Design review of a minibinder against Rickettsia bellii guanylate kinase

The target is guanylate kinase from Rickettsia bellii.

Target sequence: MTKNKGLIIILSSPSGAGKSSLAKALLEIDHNLRLSISATTRKPRPNEQDGVNYYFKTKVEFEKLVKQNQFLEHAKIYDNYYGTPKKHVENLLNQGLDVLFDIDWQGARSIKQNAVNAVSIFILPPNLEVLEQRLRNRAADNEEAIQLRMASAQAEISHSNEYDHIITNDDFNDTIQQIHTIILQERKKRN

Starting binder sequence: MSEEDKEDLRRVIEDVLNQLTPEQRAIVEKRLTEETIEYYIDVVEEVAESRGRDPLIVGSEIMTFYAKSVLARH

Backbone model:
Amino acid sequence: MTKNKGLIIILSSPSGAGKSSLAKALLEIDHNLRLSISATTRKPRPNEQDGVNYYFKTKVEFEKLVKQNQFLEHAKIYDNYYGTPKKHVENLLNQGLDVLFDIDWQGARSIKQNAVNAVSIFILPPNLEVLEQRLRNRAADNEEAIQLRMASAQAEISHSNEYDHIITNDDFNDTIQQIHTIILQERKKRN
Amino acid sequence: MSEEDKEDLRRVIEDVLNQLTPEQRAIVEKRLTEETIEYYIDVVEEVAESRGRDPLIVGSEIMTFYAKSVLARH
């Protein structure tokens, strides 16, 4: 049975731009969306659950899956591996469901190299002053720590021109509607 | 993070500083106290782990933009 495959939807933003709240809202309003869950070899943190935040694997399990070509992408970060399990994503796409990836520009490049049906969206904060204030509100760090976090966000923004769509997150509900409009338009192109 | 991983990030800092003029380097180095370097290492670790990114690329980009910020504030 041949059906139109679902889309890979990549959503990226710097820290403090509100991406996690946007992803949650999108999943609530669009029942055709599913969240991609990565696998990792790091140990879960106290507030994390297997199959929710990550699929937590041993190094041996992860390496076996690598040899079996079971990842869309994987990387080693310090002493731990991270990867996107291929079978689950492919199963969802073959059912015509769209899979939402909450990843950065490096992951976005990797996914687009391995999939022809990926659409990428970068979420900008309204301006750098708003981004800085959001970062200050999250943590009572000293000035240099805040500036290092700003530098991280600016580094991520420097890759925004690689994305299919760039949206400014000024008004939350407006941003949700803009993202959802893009998803609906891309679905029509695939039909 | 191991001491070897921290040494890798300190080499990244040195590589970024080597791209600056001697005058610019002096300005940026004044801000890179051991406390600031520890914050840098913590931010790189957090970002690399949370985003599944190459920590050396993350570290290089963060330090490049941080150095620019220091110079602009001087």
């Amino acid at each position: 049975m041949t059906k139109n495959k679902g889309l890979i939807i990549i959503l990226s933003s710097p820290s403090g731009a509100g991406k996690s709240s946007l992803a949650k809202a999108l999943l609530e309003i669009d029942h055709n969306l599913r969240l991609s869950i990565s696998a990792t070899t790091r140990k879960p943190r106290p507030n994390e659950q297997d199959g929710v935040n990550y699929y937590f694997k041993t190094k041996v399990e992860f390496e076996k899956l690598v040899k079996q070509n079971q990842f869309l992408e994987h990387a080693k970060i310090y002493d731990n591996y991270y990867g996107t399990p291929k079978k689950h994503v492919e199963n969802l796409l073959n059912q015509g469901l769209d899979v939402l990836f909450d990843i950065d520009w490096q992951g976005a490049r990797s996914i687009k190299q391995n999939a022809v049906n990926a659409v990428s969206i970068f979420i900008l904060p309204p301006n750098l002053e708003v981004l800085e204030q959001r970062l200050r509100n999250r943590a009572a760090d000293n000035e240099e720590a805040i500036q290092l976090r700003m530098a991280s966000a600016q580094a991520e923004i420097s890759h925004s021109n690689e994305y299919d769509h760039i949206i400014t997150n000024d008004d939350f509900n407006d941003t949700i509607q803009q993202i959802h409009t893009i998803i609906l338009q891309e679905r029509k192109k695939r039909n | 993070m191991s001491e070897e991983d921290k040494e890798d990030l300190r080499r990244v800092i040195e590589d970024v500083l080597n791209q600056l003029t001697p005058e610019q380097r002096a300005i940026v180095e004044k801000r890179l106290t051991e406390e600031t370097i520890e914050y840098y290492i913590d931010v790189v670790e957090e970002v690399a782990e949370s985003r599944g990114r190459d920590p050396l690329i993350v570290g290089s980009e963060i330090m490049t933009f941080y150095a620019k910020s220091v110079l602009a504030r001087h």

Every structure and binding outcome described here is a computational prediction, not a measurement.

The first design applies E49L+V58L to the starting binder, which serves as the reference until a better design replaces it. Binder E49 grazes target I77 and Y78, and binder V58 grazes target Q106. Predicted affinity is probably lower. Neither leucine holds a steady target contact, the binder shifts, and its R53 loses a salt bridge to target D104. That displacement may be the cost, though it cannot be assigned to either edit.

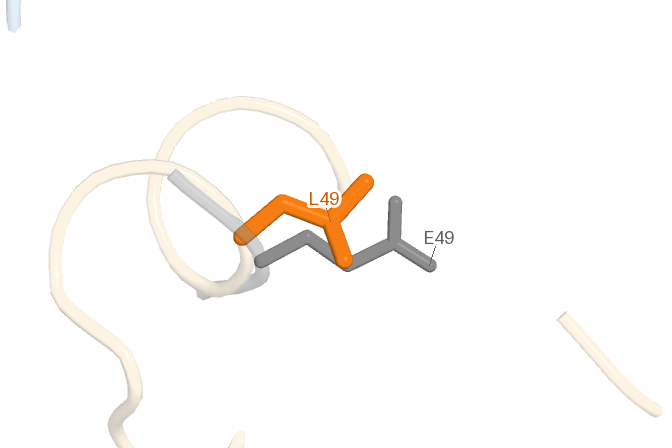
E49L with the old binder overlaid on the new pose, the old side chain gray and the new orange; target residues, blue in close-ups, are too distant to appear here. Each close-up shows one of several predicted models, with close polar atoms joined by dashes; the discussion ignores those that don't recur across predictions.

In R31Y+Y40L, the binder gives up an arginine salt-bridged to target E144 and a tyrosine resting on target L148. The calculation probably disfavors the pair. Both new side chains lie against the same partners as before, but tyrosine cannot pair charges with glutamate. The missing salt bridge is a plausible cause, as is the smaller surface of leucine.

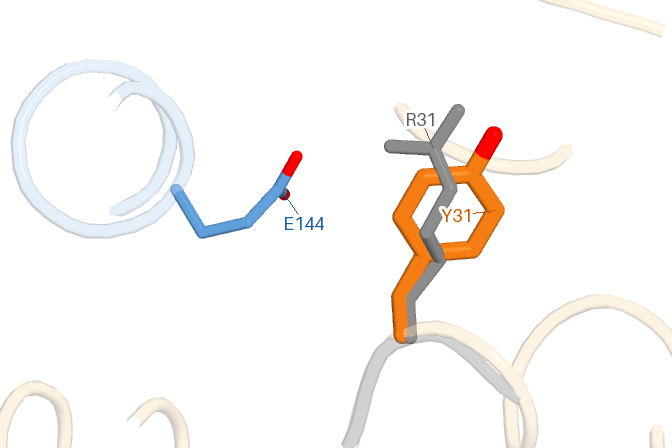
R31Y beside target E144, with the old binder overlaid on the new pose.

R31K+Y39Q+F65E edits the same arginine, along with binder Y39, which lies against target N142 and A145, and binder F65, which covers target A151, Q154, A155 and S158. Predicted binding is essentially unchanged. Lysine keeps the salt bridge, glutamine still meets target A145, and glutamate retains all the phenylalanine's partners except S158. In this combination, neither aromatic ring appears essential.

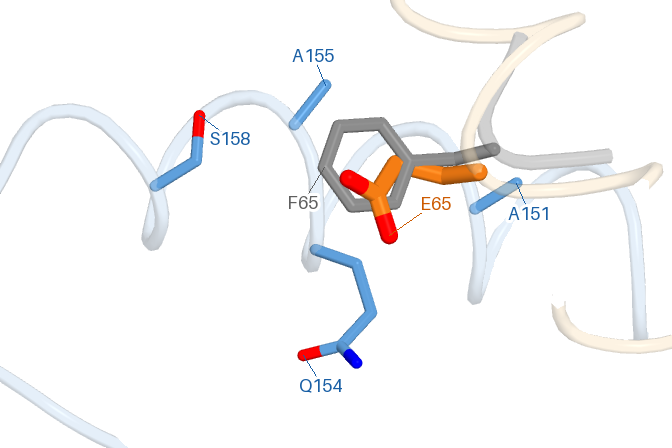
F65E with target A151, Q154, A155 and S158.

E35N+R51Q replaces binder E35, hydrogen-bonded to target N142, and binder R51, which sits near the like charge of target K19. The result is a predicted loss. Asparagine only brushes target N142, while glutamine bonds to the backbone of target S13. Removing an apparent repulsion is not enough here, perhaps because the lost hydrogen bond matters or the arginine contributes more than its contacts suggest.

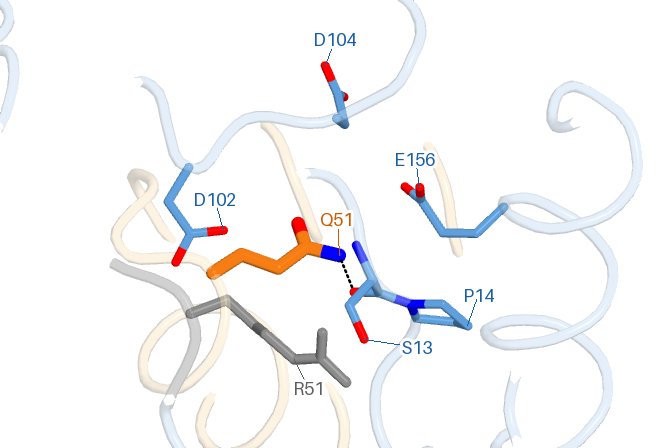
R51Q among target S13, P14, D102, D104 and E156, with the old binder overlaid on the new pose.

P55W+I62N alters the binder's fourth helix, where P55 lightly touches target I77 and Y78 and I62 rests on target S152. The calculation has no real preference between this design and the reference. Tryptophan reaches target R45, and asparagine hydrogen-bonds to target S152 and the L148 backbone. These bonds may only repay the cost of taking a polar group out of water.

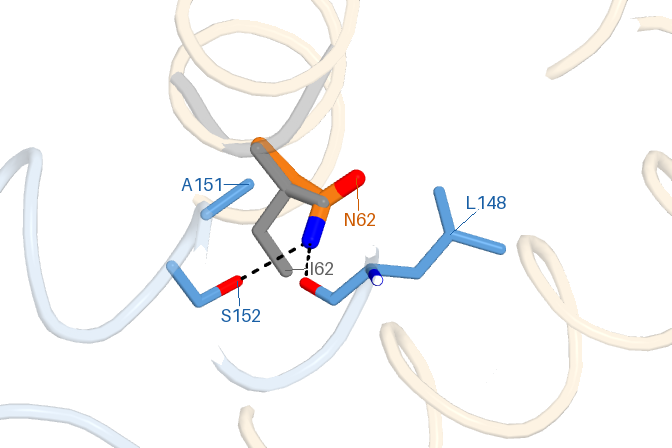
I62N with target L148, A151 and S152, the old binder superimposed on the new pose.

I62L+Y66H changes that isoleucine together with binder Y66, which hydrogen-bonds to target E144 and lies against E144, Q147 and L148. Predicted affinity is far lower. The binder can no longer be placed reliably, so no new contacts can be read. Histidine may be too small to fill the tyrosine's place, although the differently branched leucine could also contribute.

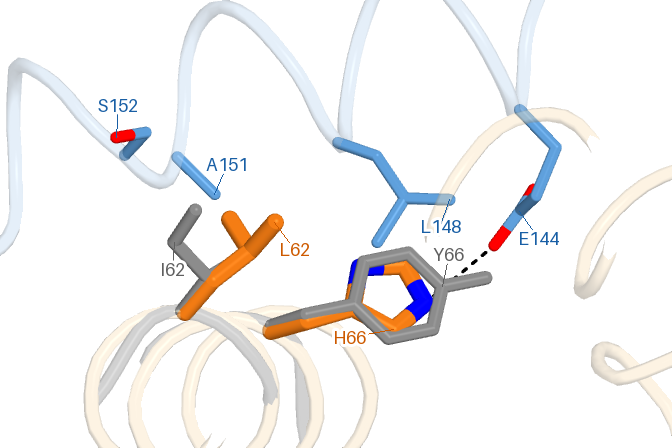
I62L+Y66H with target E144, L148, A151 and S152, the old binder superimposed on the new pose.

E49L+S69Q+R73S combines the leucine near target I77 and Y78 with edits to binder S69 and R73. Both of these hydrogen-bond to target Q147, and the arginine also pairs with target E144. Predicted affinity stays about level. Leucine now contacts target I77, Y78 and Y82, and glutamine bonds to target Q147, Q154 and the A151 backbone, but the new serine has no lasting partner. The added contacts may offset the lost salt bridge.

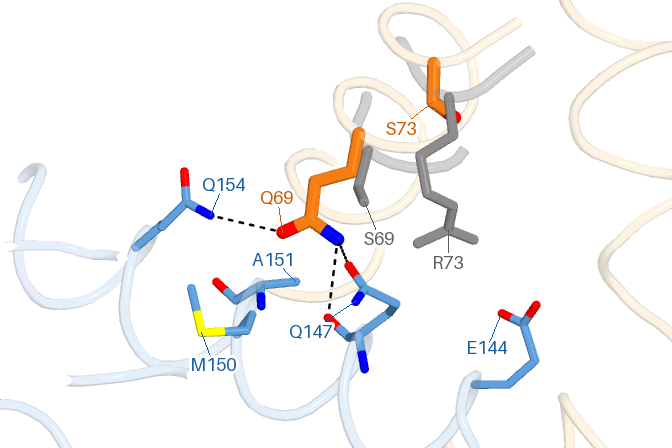
S69Q+R73S with target E144, Q147, M150, A151 and Q154.

T36H+A48W edits two lightly engaged residues of the binder's third helix, T36 near target E144 and L148, and A48 near target I77. A large predicted loss follows. No dependable binding arrangement emerges. Both edits enlarge a small side chain at the interface, so crowding at one or both sites is a reasonable guess.

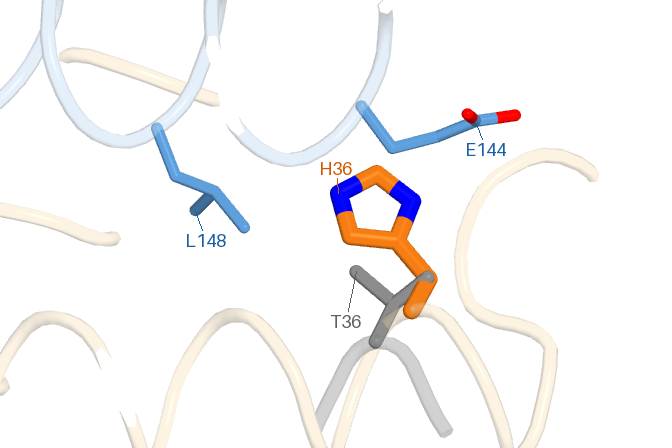
T36H with target E144 and L148.

R31K+E35K puts lysines in place of the binder arginine paired with target E144 and the binder glutamate bonded to target N142. There is no appreciable predicted gain or loss. Binder K31 keeps the salt bridge, K35 finds no steady partner, and Y39 trades target N142 for L148 and R149. The hydrogen bond to N142 seems dispensable in this setting.

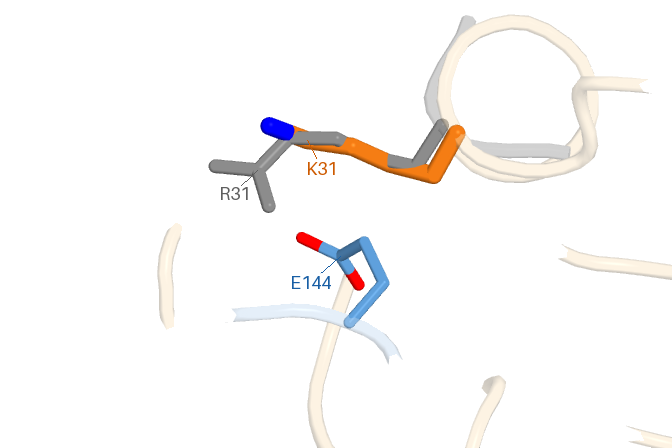
R31K beside target E144.

R31K+I41F again exchanges the partner of target E144, now alongside binder I41, which has no regular contact with the target. Predicted binding is improved, and this design becomes the reference. Lysine preserves the salt bridge and phenylalanine makes no steady target contact, so the contacts do not explain the gain. The ring might improve packing within the binder, but I41F is never tested alone.

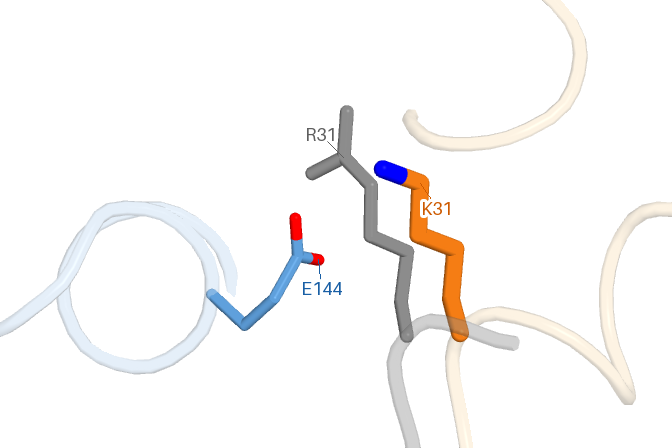
R31K and the target's E144.

On this reference, Y39Q+E49L replaces the binder tyrosine lying on target N142 and A145 and the binder glutamate now resting on target I77 and Y78. The calculation favors the design, and both edits are carried forward. Glutamine retains target A145, leucine keeps both partners, and binder E61 gains a hydrogen bond to target W105. Leucine plausibly suits its nonpolar neighbours better than a charge does. Both edits appear earlier without a gain, however, so any benefit seems to depend on context.

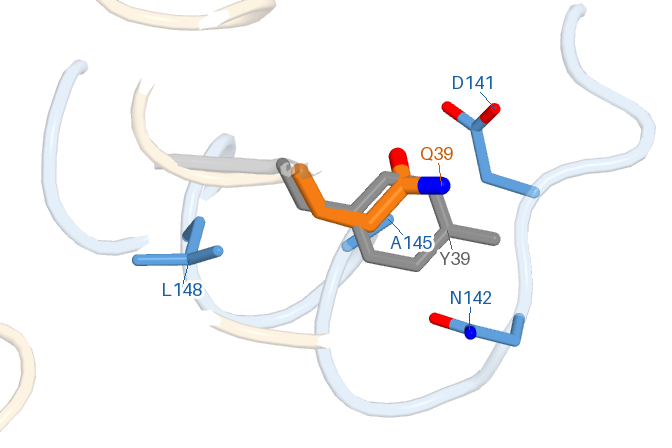
Y39Q with target D141, N142, A145 and L148.

R53G+Y66W changes binder R53, a loop residue that forms salt bridges with target E73 and D104 and touches Q106, and binder Y66, seated on target E144, Q147 and L148. By the score, the design is on a par with the reference, which stays. Tryptophan reproduces the tyrosine's contacts, hydrogen bond included, while glycine only skims the target. A large aromatic donor appears to serve in either form, and the loop's salt bridges may be worth little.

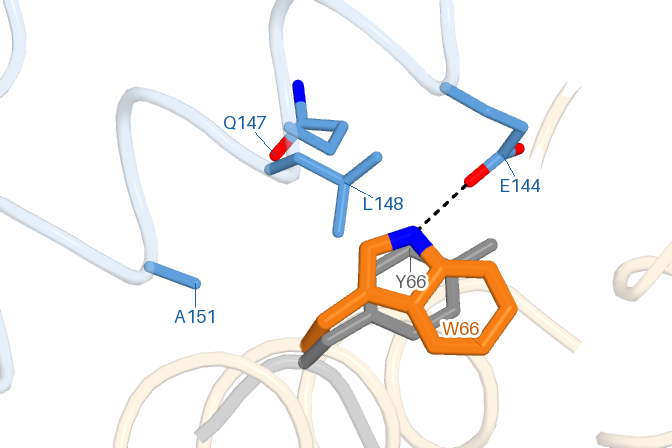
Y66W with target E144, Q147, L148 and A151.

R51N+F65Y replaces binder R51, which now lies on target D104 and pairs with E156, and adds a hydroxyl to the binder ring covering target A151, Q154, A155 and S158. Predicted binding is sharply reduced. Asparagine bonds to target K19 and tyrosine to target H159, but the binder moves and its K31 loses the salt bridge to target E144. Either losing the arginine or accommodating the hydroxyl could drive the shift.

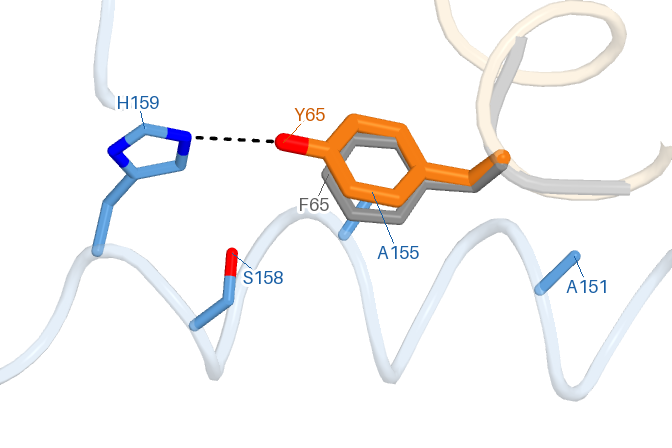
F65Y with target A151, A155, S158 and H159, the old binder overlaid on the new pose.

A48R+R51H edits binder A48, in slight contact with target I77, and the same arginine beside target D104 and E156. This design is inferior by the score. The new arginine bonds to target Y78, and histidine meets target I103 and D104 without replacing the salt bridge to E156. Binder L49 also loses target I77, and binder D5 and P55 lose Y78, suggesting that the new contacts displace more useful ones.

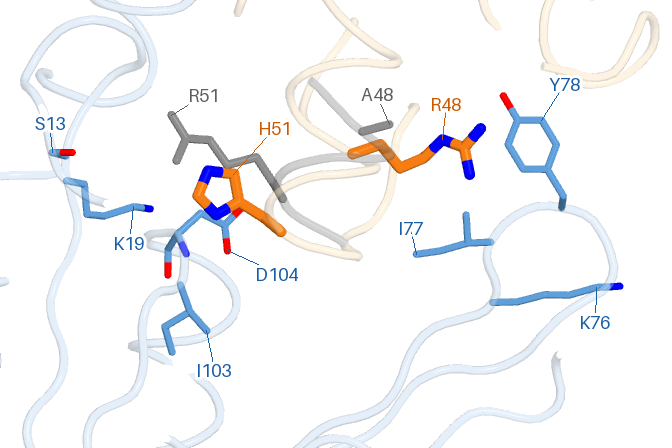
A48R+R51H among target S13, K19, K76, I77, Y78, I103 and D104.

M1L+E35L+R51M changes binder M1, which rests on target Y78, the glutamate bonded to target N142, and the arginine paired with target E156. The calculation strongly disfavors it. Binder L1 keeps target Y78, L35 lies against target E144, A145 and L148, and M51 meets target K19 and D104. Nonpolar contact apparently substitutes poorly for polar interactions among these charged neighbours, though each edit's share is unknown.

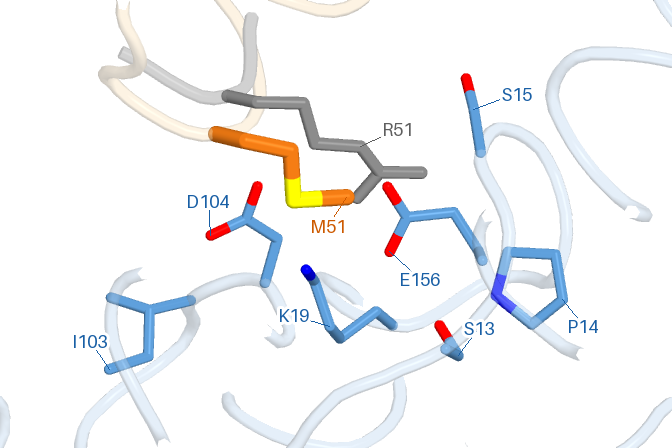
R51M among target S13, P14, S15, K19, I103, D104 and E156.

K31Y+E45Y replaces the binder lysine paired with target E144 and the binder glutamate lying against target Y78. Predicted affinity is lower. Each tyrosine keeps its predecessor's neighbour, but the salt bridge to E144 disappears, as do those from binder R51 to target E156 and binder R53 to target E73. Together with R31Y+Y40L, this suggests that binder position 31 prefers a positive charge, although neither design isolates it.

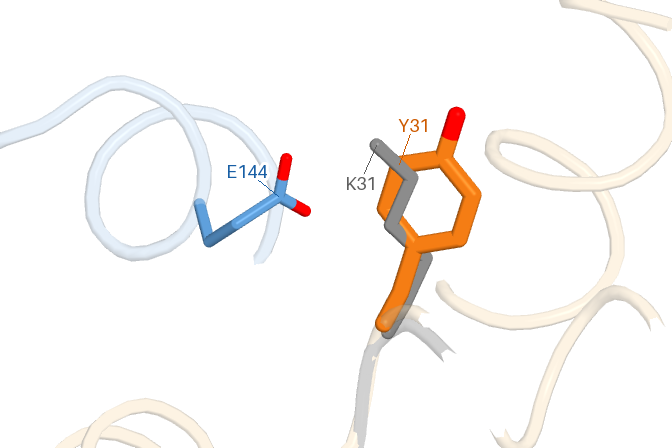
K31Y beside target E144.

N18S+R53G+D54N edits binder N18, which has no steady target partner, the loop arginine paired with target E73 and D104, and binder D54, which brushes target I77. A slight predicted gain makes this the new reference. Serine stays unengaged and glycine gives up the salt bridges, while binder N54 makes a backbone hydrogen bond to target Q106 and binder I57 settles against target W105. A more flexible loop may allow a closer fit.

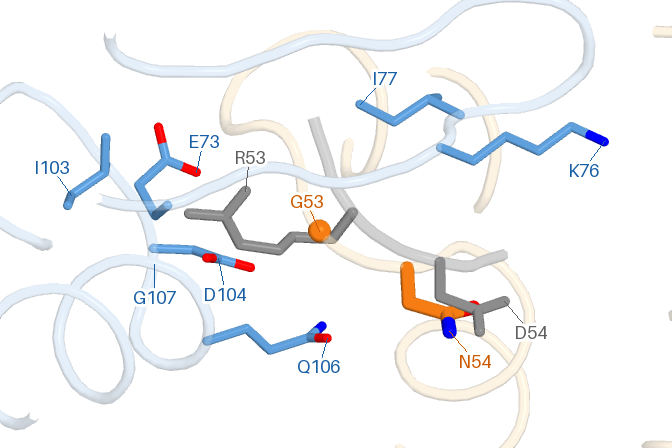
R53G+D54N with target E73, K76, I77, I103, D104, Q106 and G107.

S18N+S50E+G53R reverses two of those edits and adds a glutamate. Binder S18 and S50 lack lasting target contacts, and G53 skims target I77, D104 and Q106. Predicted binding is about the same, so the reference stands. Glutamate bonds to target S15 and arginine regains its salt bridges, but the hydrogen bonds from binder E35 to target N142 and binder N54 to target Q106 vanish. These exchanges may roughly cancel.

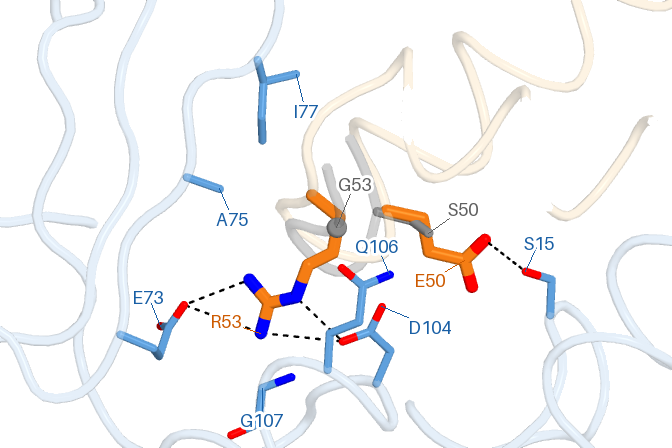
S50E+G53R with target S15, E73, A75, I77, D104, Q106 and G107.

The best design overall carries N18S+R31K+Y39Q+I41F+E49L+R53G+D54N. It is far superior to the start by the score, and its interface is predicted with confidence.

Final binder sequence: MSEEDKEDLRRVIEDVLSQLTPEQRAIVEKKLTEETIEQYFDVVEEVALSRGGNPLIVGSEIMTFYAKSVLARH

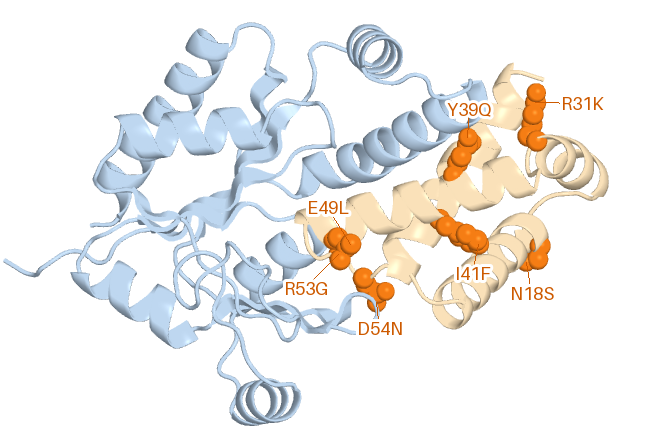
The final complex, with the target pale blue, the binder pale orange and side chains that differ from the start as orange spheres.

The predictions favor a binder that covers the target helix running through E144 to H159. Binder Y40, V43, I62, F65 and Y66 supply packing there, while S69 and E61 hydrogen-bond to target Q147 and H159, respectively. Position 66 suits a large aromatic donor, tyrosine or tryptophan. Complementary charges accompany this packing, with lysine or arginine at binder position 31 facing target E144 and binder E46 facing target R149. Binder V43, E46, I57 and E61 are never varied, so their importance rests on modelled contacts alone.

Elsewhere, the favored designs place leucine at binder position 49 against target I77, keep arginine at 51 near target D104, and bring I57 and E61 against target W105. Every design that replaces R51 shows a predicted loss, though always in company with other edits. Loop position 53 accepts glycine or arginine, and phenylalanine at 41 accompanies a predicted gain without any steady target contact.

The calculations argue against removing binder R51, and against the combinations that put tyrosine at 31 or 65, histidine at 66, or a bulky residue at 48. Extra hydrogen bonds and salt bridges often leave predicted affinity unchanged, so the predictions favor preserving the binder's overall placement and existing packing over simply adding polar contacts.